User: The target is the anti-sigma factor antagonist from Candidatus Marinimicrobia.

Target sequence: MNIVEKDEIATLHVGGYLDAHTASKFESKIQELIQSEKYNIILNFANLEYISSAGLGVIMGNIEDIRNHDGDIKLTEMSDKIYRVFDLVGFPSLYEIYKTQEETESSFGSKS

Starting binder: NPPSPAEIILDILREAYERAPPSHRDLFRMFIEIVEAGIDLEEVRREEPDAHAELVRLLFEALR

Predicted starting complex, target first:
């Protein structure tokens, strides 16, 4: 997992397995952004192969704090497999999901 | 072999079942059985949208 910052947007690249073993590091990265007052967050899932309930819980558990600071967590670059999982568990009704990093970055520019 | 969408969803549903209060477990069990039978949850969402919406609501409560 690595953080890339650009134009007040922080992108967390998450790959491989986001499971109970790795979920604490994932949350630590999100908390690092919150503590640095970086509230425009993109989760880039281009290399994500698996997500557990623990990984989903990290996303769900941090969104309210971020939105209370006028920010958001937005999701992007999902494979069809990963998108199907997120879709069927209901994420699109509560989170913005975009196909590409570029679209997601543009959504924070208020010119969606 | 990397896990399929169904295997990932089953793992999520089973954890939600374990975390859920007893009053919510029957819905999770029903969806677990549906996915174990090979039935596509996309079709369930189309045919039974109220049941799927309730599943989503209970998942968010169990997993957050």
């Amino acid at each position: 997992m690595n953080i890339v910052e650009k134009d007040e947007i922080a992108t967390l690249h998450v790959g491989g397995y986001l499971d109970a073993h790795t979920a604490s590091k994932f949350e630590s990265k999100i908390q690092e952004l919150i503590q640095s007052e970086k509230y425009n967050i993109i989760l880039n899932f281009a290399n994500l192969e698996y997500i557990s309930s623990a990984g989903l819980g990290v996303i769900m558990g941090n969104i309210e704090d971020i939105r209370n600071h006028d920010g958001d967590i937005k999701l992007t670059e999902m494979s069809d497999k990963i998108y199907r999982v997120f879709d069927l568990v209901g994420f699109p009704s509560l989170y913005e999901i975009y196909k590409t990093q570029e679209e997601t970055e543009s959504s924070f520019g208020s010119k969606s | 072999n990397p896990p399929s969408p169904a295997e990932i969803i089953l793992d999520i549903l089973r954890e939600a079942y374990e975390r859920a209060p007893p009053s919510h477990r029957d819905l999770f069990r029903m969806f677990i059985e549906i996915v174990e039978a090979g039935i596509d949850l996309e079709e369930v969402r189309r045919e039974e949208p109220d049941a799927h919406a309730e599943l989503v609501r209970l998942l968010f409560e169990a997993l957050r």

Model: All structures and outcomes here are computed predictions, and no affinity is measured.

User: Suppose I9L/E15L/R45K/L63Q were present. Would the binder be predicted to bind more poorly?

Model: Yes, far more poorly, so the starting binder remains the working design. Originally, I9 rests against the target's V85 and L88, E15 against S53, and L63 against S53 and M60, while R45 forms a salt bridge and a backbone hydrogen bond with target D87. The variant cannot be placed reliably, so its contacts are unknown. Polar glutamine may suit the methionine's surroundings poorly, but no single replacement can be blamed.

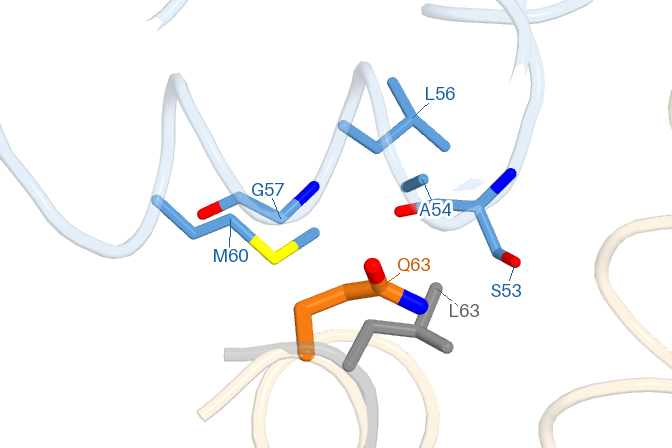
L63Q is overlaid on the starting pose near target S53, L56 and M60, with the old side chain gray, the new one orange and target residues blue. Only one of the repeated predictions is pictured each time, with dashes for its possible hydrogen bonds; some don't hold up in repeat predictions, and the text doesn't count them.

User: Is the F60V variant a poorer predicted binder than the working design?

Model: Yes, much poorer. The binder's F60, on helix 4, spans the target's M60, G90, F91 and L94, whereas valine reaches only the methionine. Binder D40 also loses its salt bridge to target R84. A short, branched side chain probably leaves much of this hydrophobic patch uncovered.

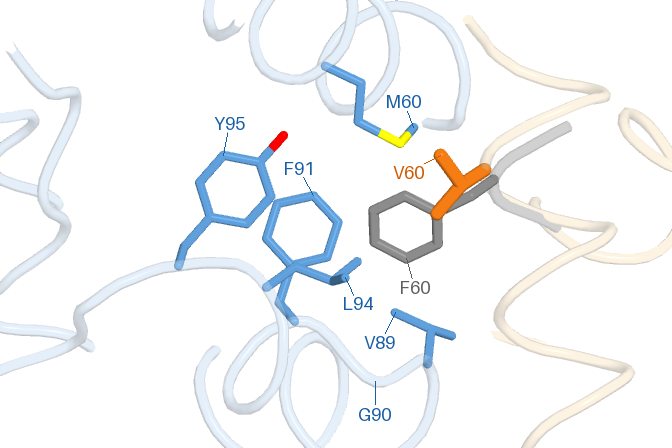
F60V is shown with target M60, G90, F91 and L94.

User: Describe how the D40G variant is expected to bind compared with the working design.

Model: It is expected to bind more weakly. The binder's loop residue D40 pairs with target R84, and glycine makes no lasting contact. Binder E42 takes over the salt bridge, touches target L88 and escapes the like charge of D87, yet this does not compensate. Glycine may loosen the loop leading into helix 3.

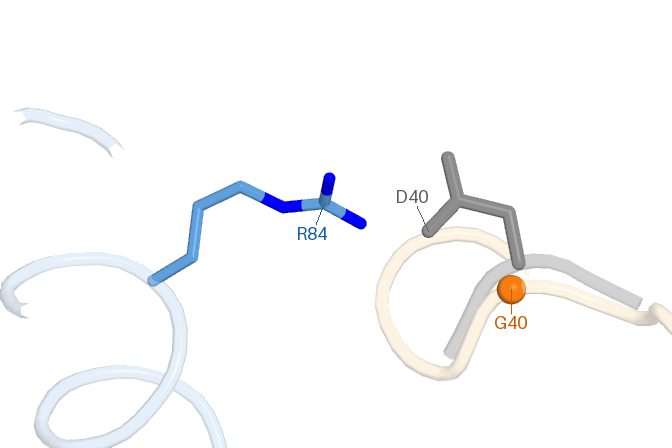
D40G is shown with target R84.

User: Weaker or stronger in the predictions: the binder with P3F?

Model: Weaker. In the binder's opening loop, both residues lie against target Y17 and Y50 and make a backbone hydrogen bond to K81. Elsewhere, binder D40 parts from target R84, and binder F60 from target G90. The larger ring gains no new partner, and proline's rigidity may help position the loop.

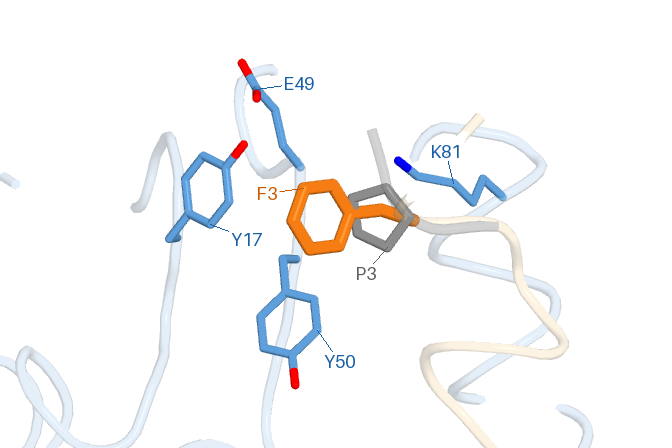
P3F is shown with target Y17, Y50 and K81.

User: True or false: L59I changes predicted binding very little.

Model: False; predicted binding improves, and this variant becomes the working design. Either side chain on helix 4 meets target V89. With isoleucine, binder I12 also reaches V89 and binder L63 reaches target L56, although binder I8 loses touch with target K81. The different branching seems to let neighbouring hydrophobic residues settle more snugly.

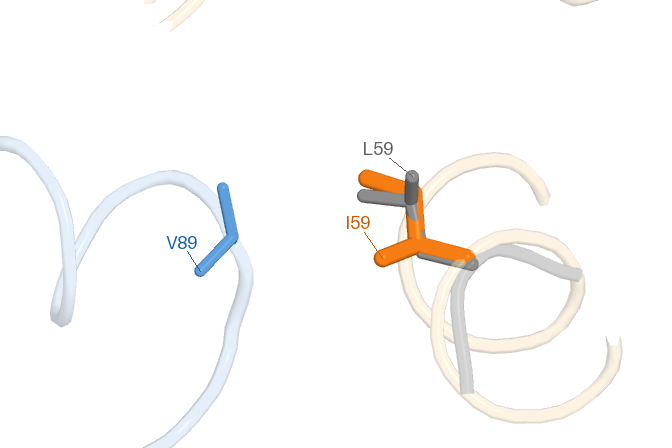
L59I is shown with target V89.

User: Suppose L41F were present. Would predicted binding be poorer?

Model: Yes, by a wide margin. Position 41, on the binder's helix 3, touches target L88 with either residue, while binder L63 loses its contact with target L56. The contacts hardly explain so large a drop, though a rigid aromatic ring may fit badly beside L88.

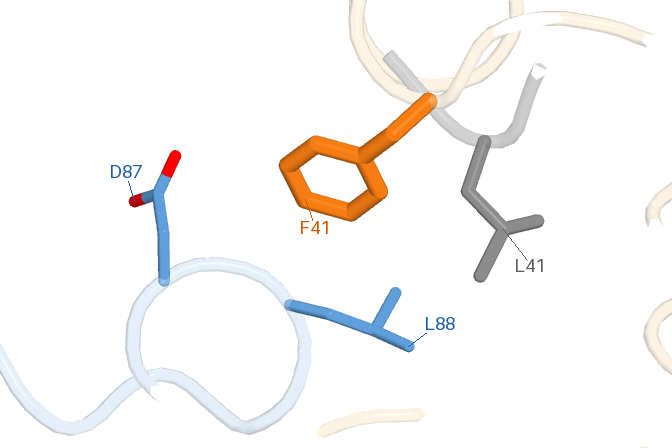
L41F is shown with target D87 and L88.

User: Is the P5V variant a poorer predicted binder than the working design?

Model: No, a better one, and P5V is carried forward alongside L59I. Near the start of helix 1, valine sits against target K81 and R84 just as proline does, and binder I9 loses contact with target L88. The contacts do not account for the gain. A small nonpolar residue plausibly suits the hydrocarbon stems of lysine and arginine.

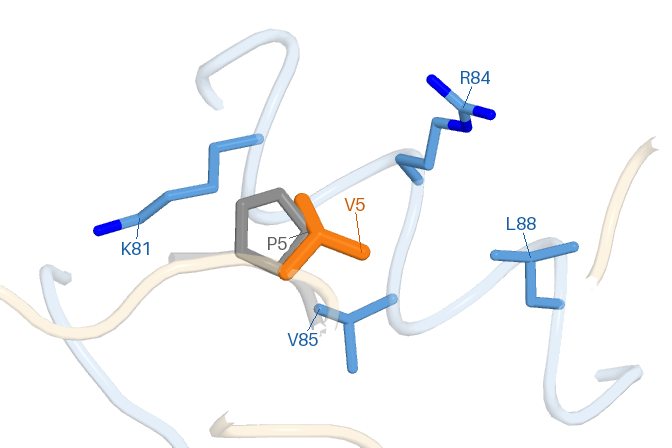
P5V is shown with target K81, R84, V85 and L88.

User: Describe the predicted binding of I8V/E15A/L41Y/R45M compared with the working design.

Model: It is predicted to bind far more weakly. Binder V8 still meets target Y50 and V85, and Y41 still meets L88, but A15 only grazes S53, and M45 gives up arginine's salt bridge and hydrogen bond to D87. Helix 1 also changes partners: I9 moves from target V85 to L88, D11 trades its hydrogen bond with Y50 for the S53 backbone, and I12 gains S53. Losing the D87 pairing and adding a ring at 41 could both hurt, but their effects cannot be separated.

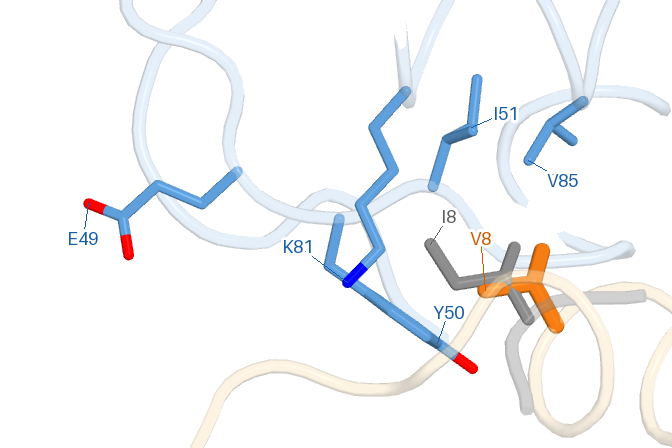
I8V is shown with target Y50, K81 and V85.

User: Weaker or stronger in the predictions: the binder with L41V/V56Y/I59F/F60I?

Model: Much weaker. Binder V41 keeps target L88, F59 keeps V89, and Y56 adds L94 to its contacts with V89 and G90. However, binder I60 retains only target M60, letting go of G90, F91 and L94. Binder I12 also leaves target V89, while I9 regains L88. The shrunken footprint at 60 echoes F60V and is a plausible contributor, although this variant does not isolate it.

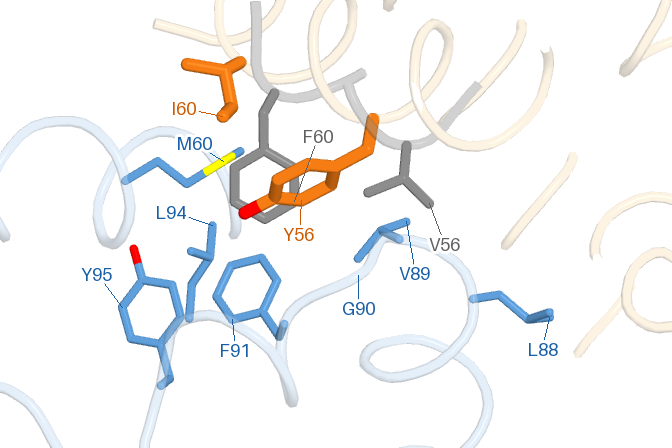
V56Y and F60I are shown with target M60, V89, G90, F91 and L94.

User: True or false: L41R changes predicted binding very little.

Model: False; predicted binding deteriorates sharply. Arginine keeps leucine's contact with target L88 and adds a salt bridge to D87. Meanwhile, binder R45 and H52 lose their hydrogen bonds to the target backbone at D87 and L88, respectively. A long, charged side chain here seems to disturb more than its new ion pair repays.

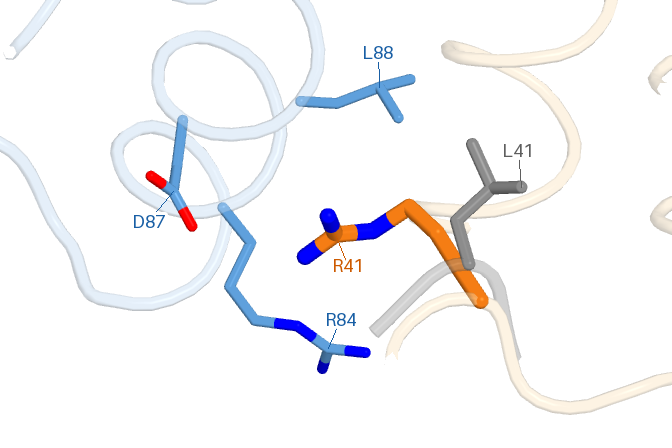
L41R is shown with target R84, D87 and L88.

User: Suppose S23E were present. Would predicted binding be poorer?

Model: No, about as good as before, so the working design stays as it is. Position 23 is on the binder's helix 2, where neither serine nor glutamate engages the target. The added charge presumably lies too far away to matter.

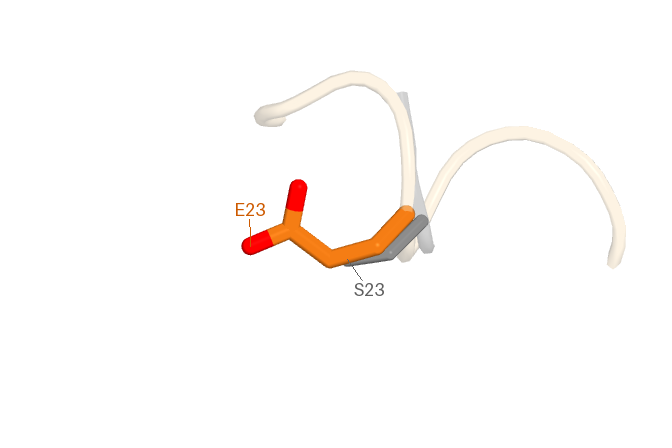
S23E is shown with no target residue close enough to draw.

User: Is the I8M variant a poorer predicted binder than the working design?

Model: No, an equivalent one, and it is not adopted. On helix 1, isoleucine contacts target Y50 and V85, and the longer methionine extends to K81 and I82 as well. The site apparently accommodates either hydrophobic shape, and touching more residues brings no clear gain by itself.

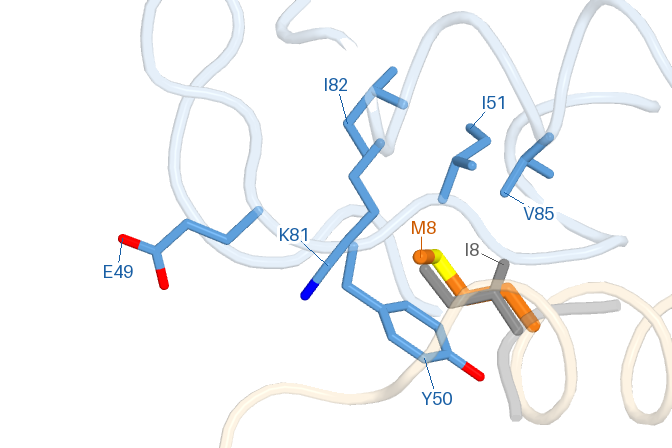
I8M is shown with target Y50, K81, I82 and V85.

User: Describe the predicted binding of R19K compared with the working design.

Model: It is predicted to bind about as well, and the working design is unchanged. Neither positively charged residue at this helix 1 position holds on to the target. Nearby, binder E15 gains hydrogen bonds to the side chain and backbone of target S53, with no evident benefit, perhaps because water competes for such bonds.

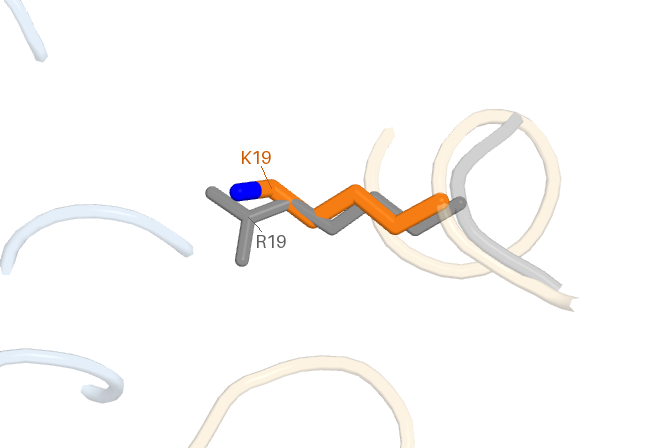
R19K is shown with no target residue within drawing range.

User: Weaker or stronger in the predictions: the binder with I8M/A16L/L41M/F60H?

Model: Stronger, and all four replacements enter the working design. Binder M8 again adds target K81 and I82, L16 reaches S53 where alanine has no stable contact, and M41 keeps L88. Binder H60 loses target F91 but retains M60, G90 and L94, and forms a hydrogen bond to the V89 backbone.

Elsewhere, binder I9 regains target L88, I12 exchanges V89 for S52, and E15 bonds to the S53 backbone. Histidine may preserve the flat coverage of a ring while adding a polar anchor, and flexible methionine may fit at 41 where rings do not. Still, no one replacement can take the credit, and I8M alone makes little difference.

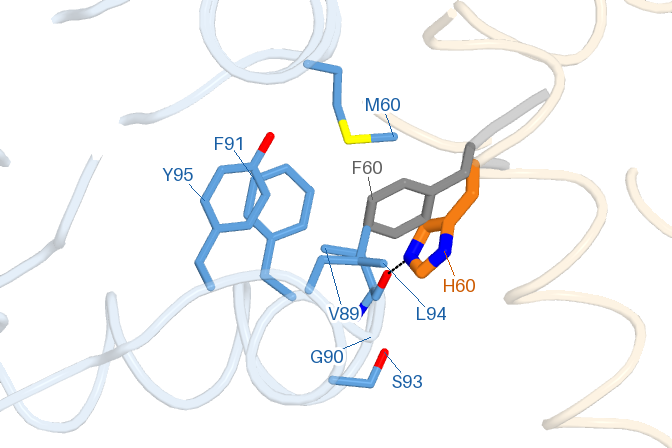
F60H is shown with target M60, V89, G90, F91 and L94.

User: True or false: V5Q changes predicted binding very little.

Model: False; predicted binding deteriorates. In the current working design, V5 nestles against target K81, R84 and V85, while glutamine keeps only R84. Binder E42 also loses a contact with target L88. This suggests that a compact nonpolar side chain fills the spot better than a longer polar one.

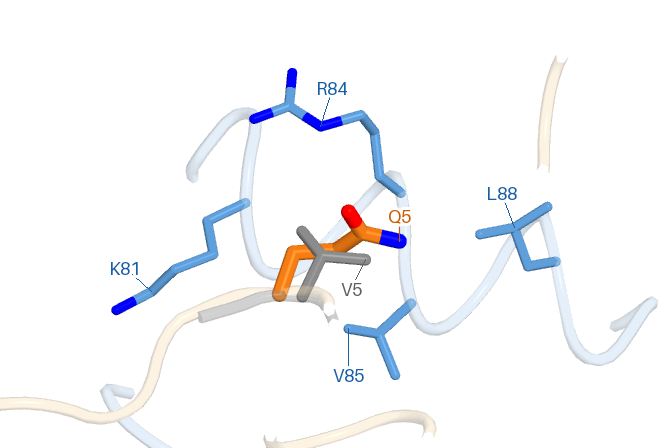
V5Q is shown with target K81, R84 and V85.

User: Suppose R19K were present in this working design. Would predicted binding be poorer?

Model: No, about the same, and arginine stays. Binder R19 now just brushes target S53, and lysine makes no persistent contact. So marginal a touch seems to contribute little.

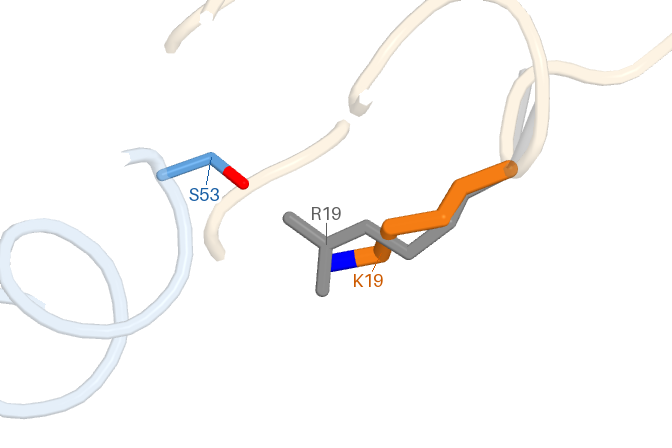
R19K is shown with target S53.

User: Is the L63F variant a poorer predicted binder than the working design?

Model: Yes, a poorer one. Near the end of helix 4, L63 lies among target S53, L56, M60 and F91. Phenylalanine keeps the first three but swaps F91 for G57. Binder I12 gains target S53, and E42 loses L88. The ring may be too bulky to settle toward F91 as leucine does.

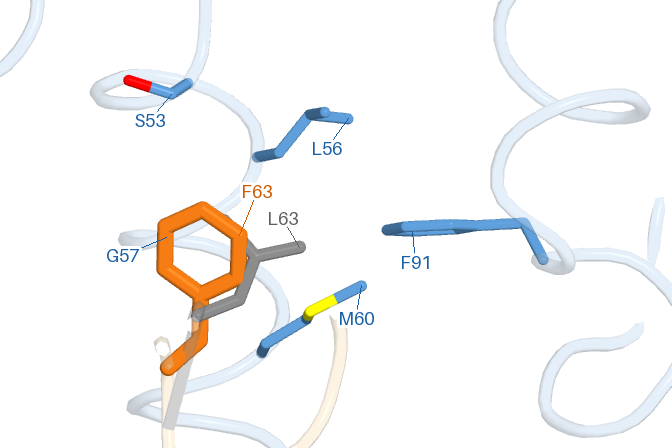
L63F is shown with target S53, L56, G57, M60 and F91.

User: Which design is best overall?

Model: The one carrying P5V/I8M/A16L/L41M/L59I/F60H. It is predicted to bind far better than the starting binder, with a confidently modelled interface.

Final binder: NPPSVAEMILDILRELYERAPPSHRDLFRMFIEIVEAGIDMEEVRREEPDAHAELVRLIHEALR

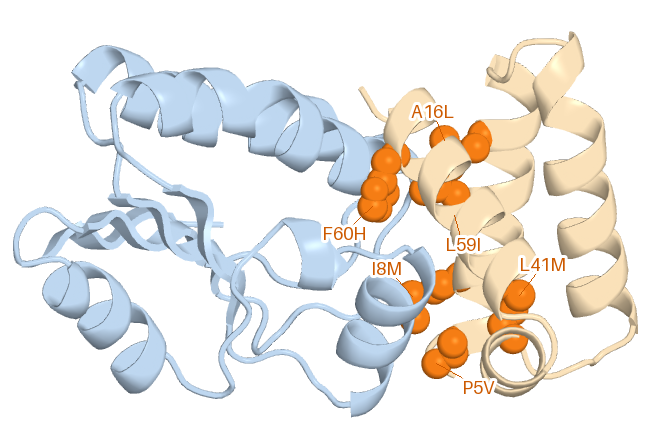
The final complex shows the target in pale blue and the binder in pale orange, with side chains that differ from the start as orange spheres.

User: What does this target want from a binder?

Model: The predictions favor well-fitted hydrophobic coverage of the target's L56, M60, V85, L88, V89, F91 and L94, edged with polar contacts.

On the binder's helix 4, they favor isoleucine at 59 against target V89, leucine at 63, and a ring at 60 that reaches target G90 and L94. That ring can be phenylalanine or, in the final combination, histidine. At the binder's other end, they favor proline at 3 beside target Y17 and Y50, valine at 5, and isoleucine or methionine at 8. Binder I9, I12 and L16 continue the nonpolar face, though their separate contributions are untested.

On helix 3, they favor leucine or methionine at 41 against target L88. The best design also keeps binder R45 paired with target D87, and hydrogen bonds from binder D11, E15 and H52 to target Y50, S53 and the L88 backbone, respectively. Binder positions 19 and 23 tolerate the replacements tried.

The predictions argue against phenylalanine at binder positions 3, 41 or 63, arginine at 41, glutamine at 5, glycine at 40 and valine at 60. A new contact or salt bridge is no guarantee of a predicted gain, especially when existing contacts give way.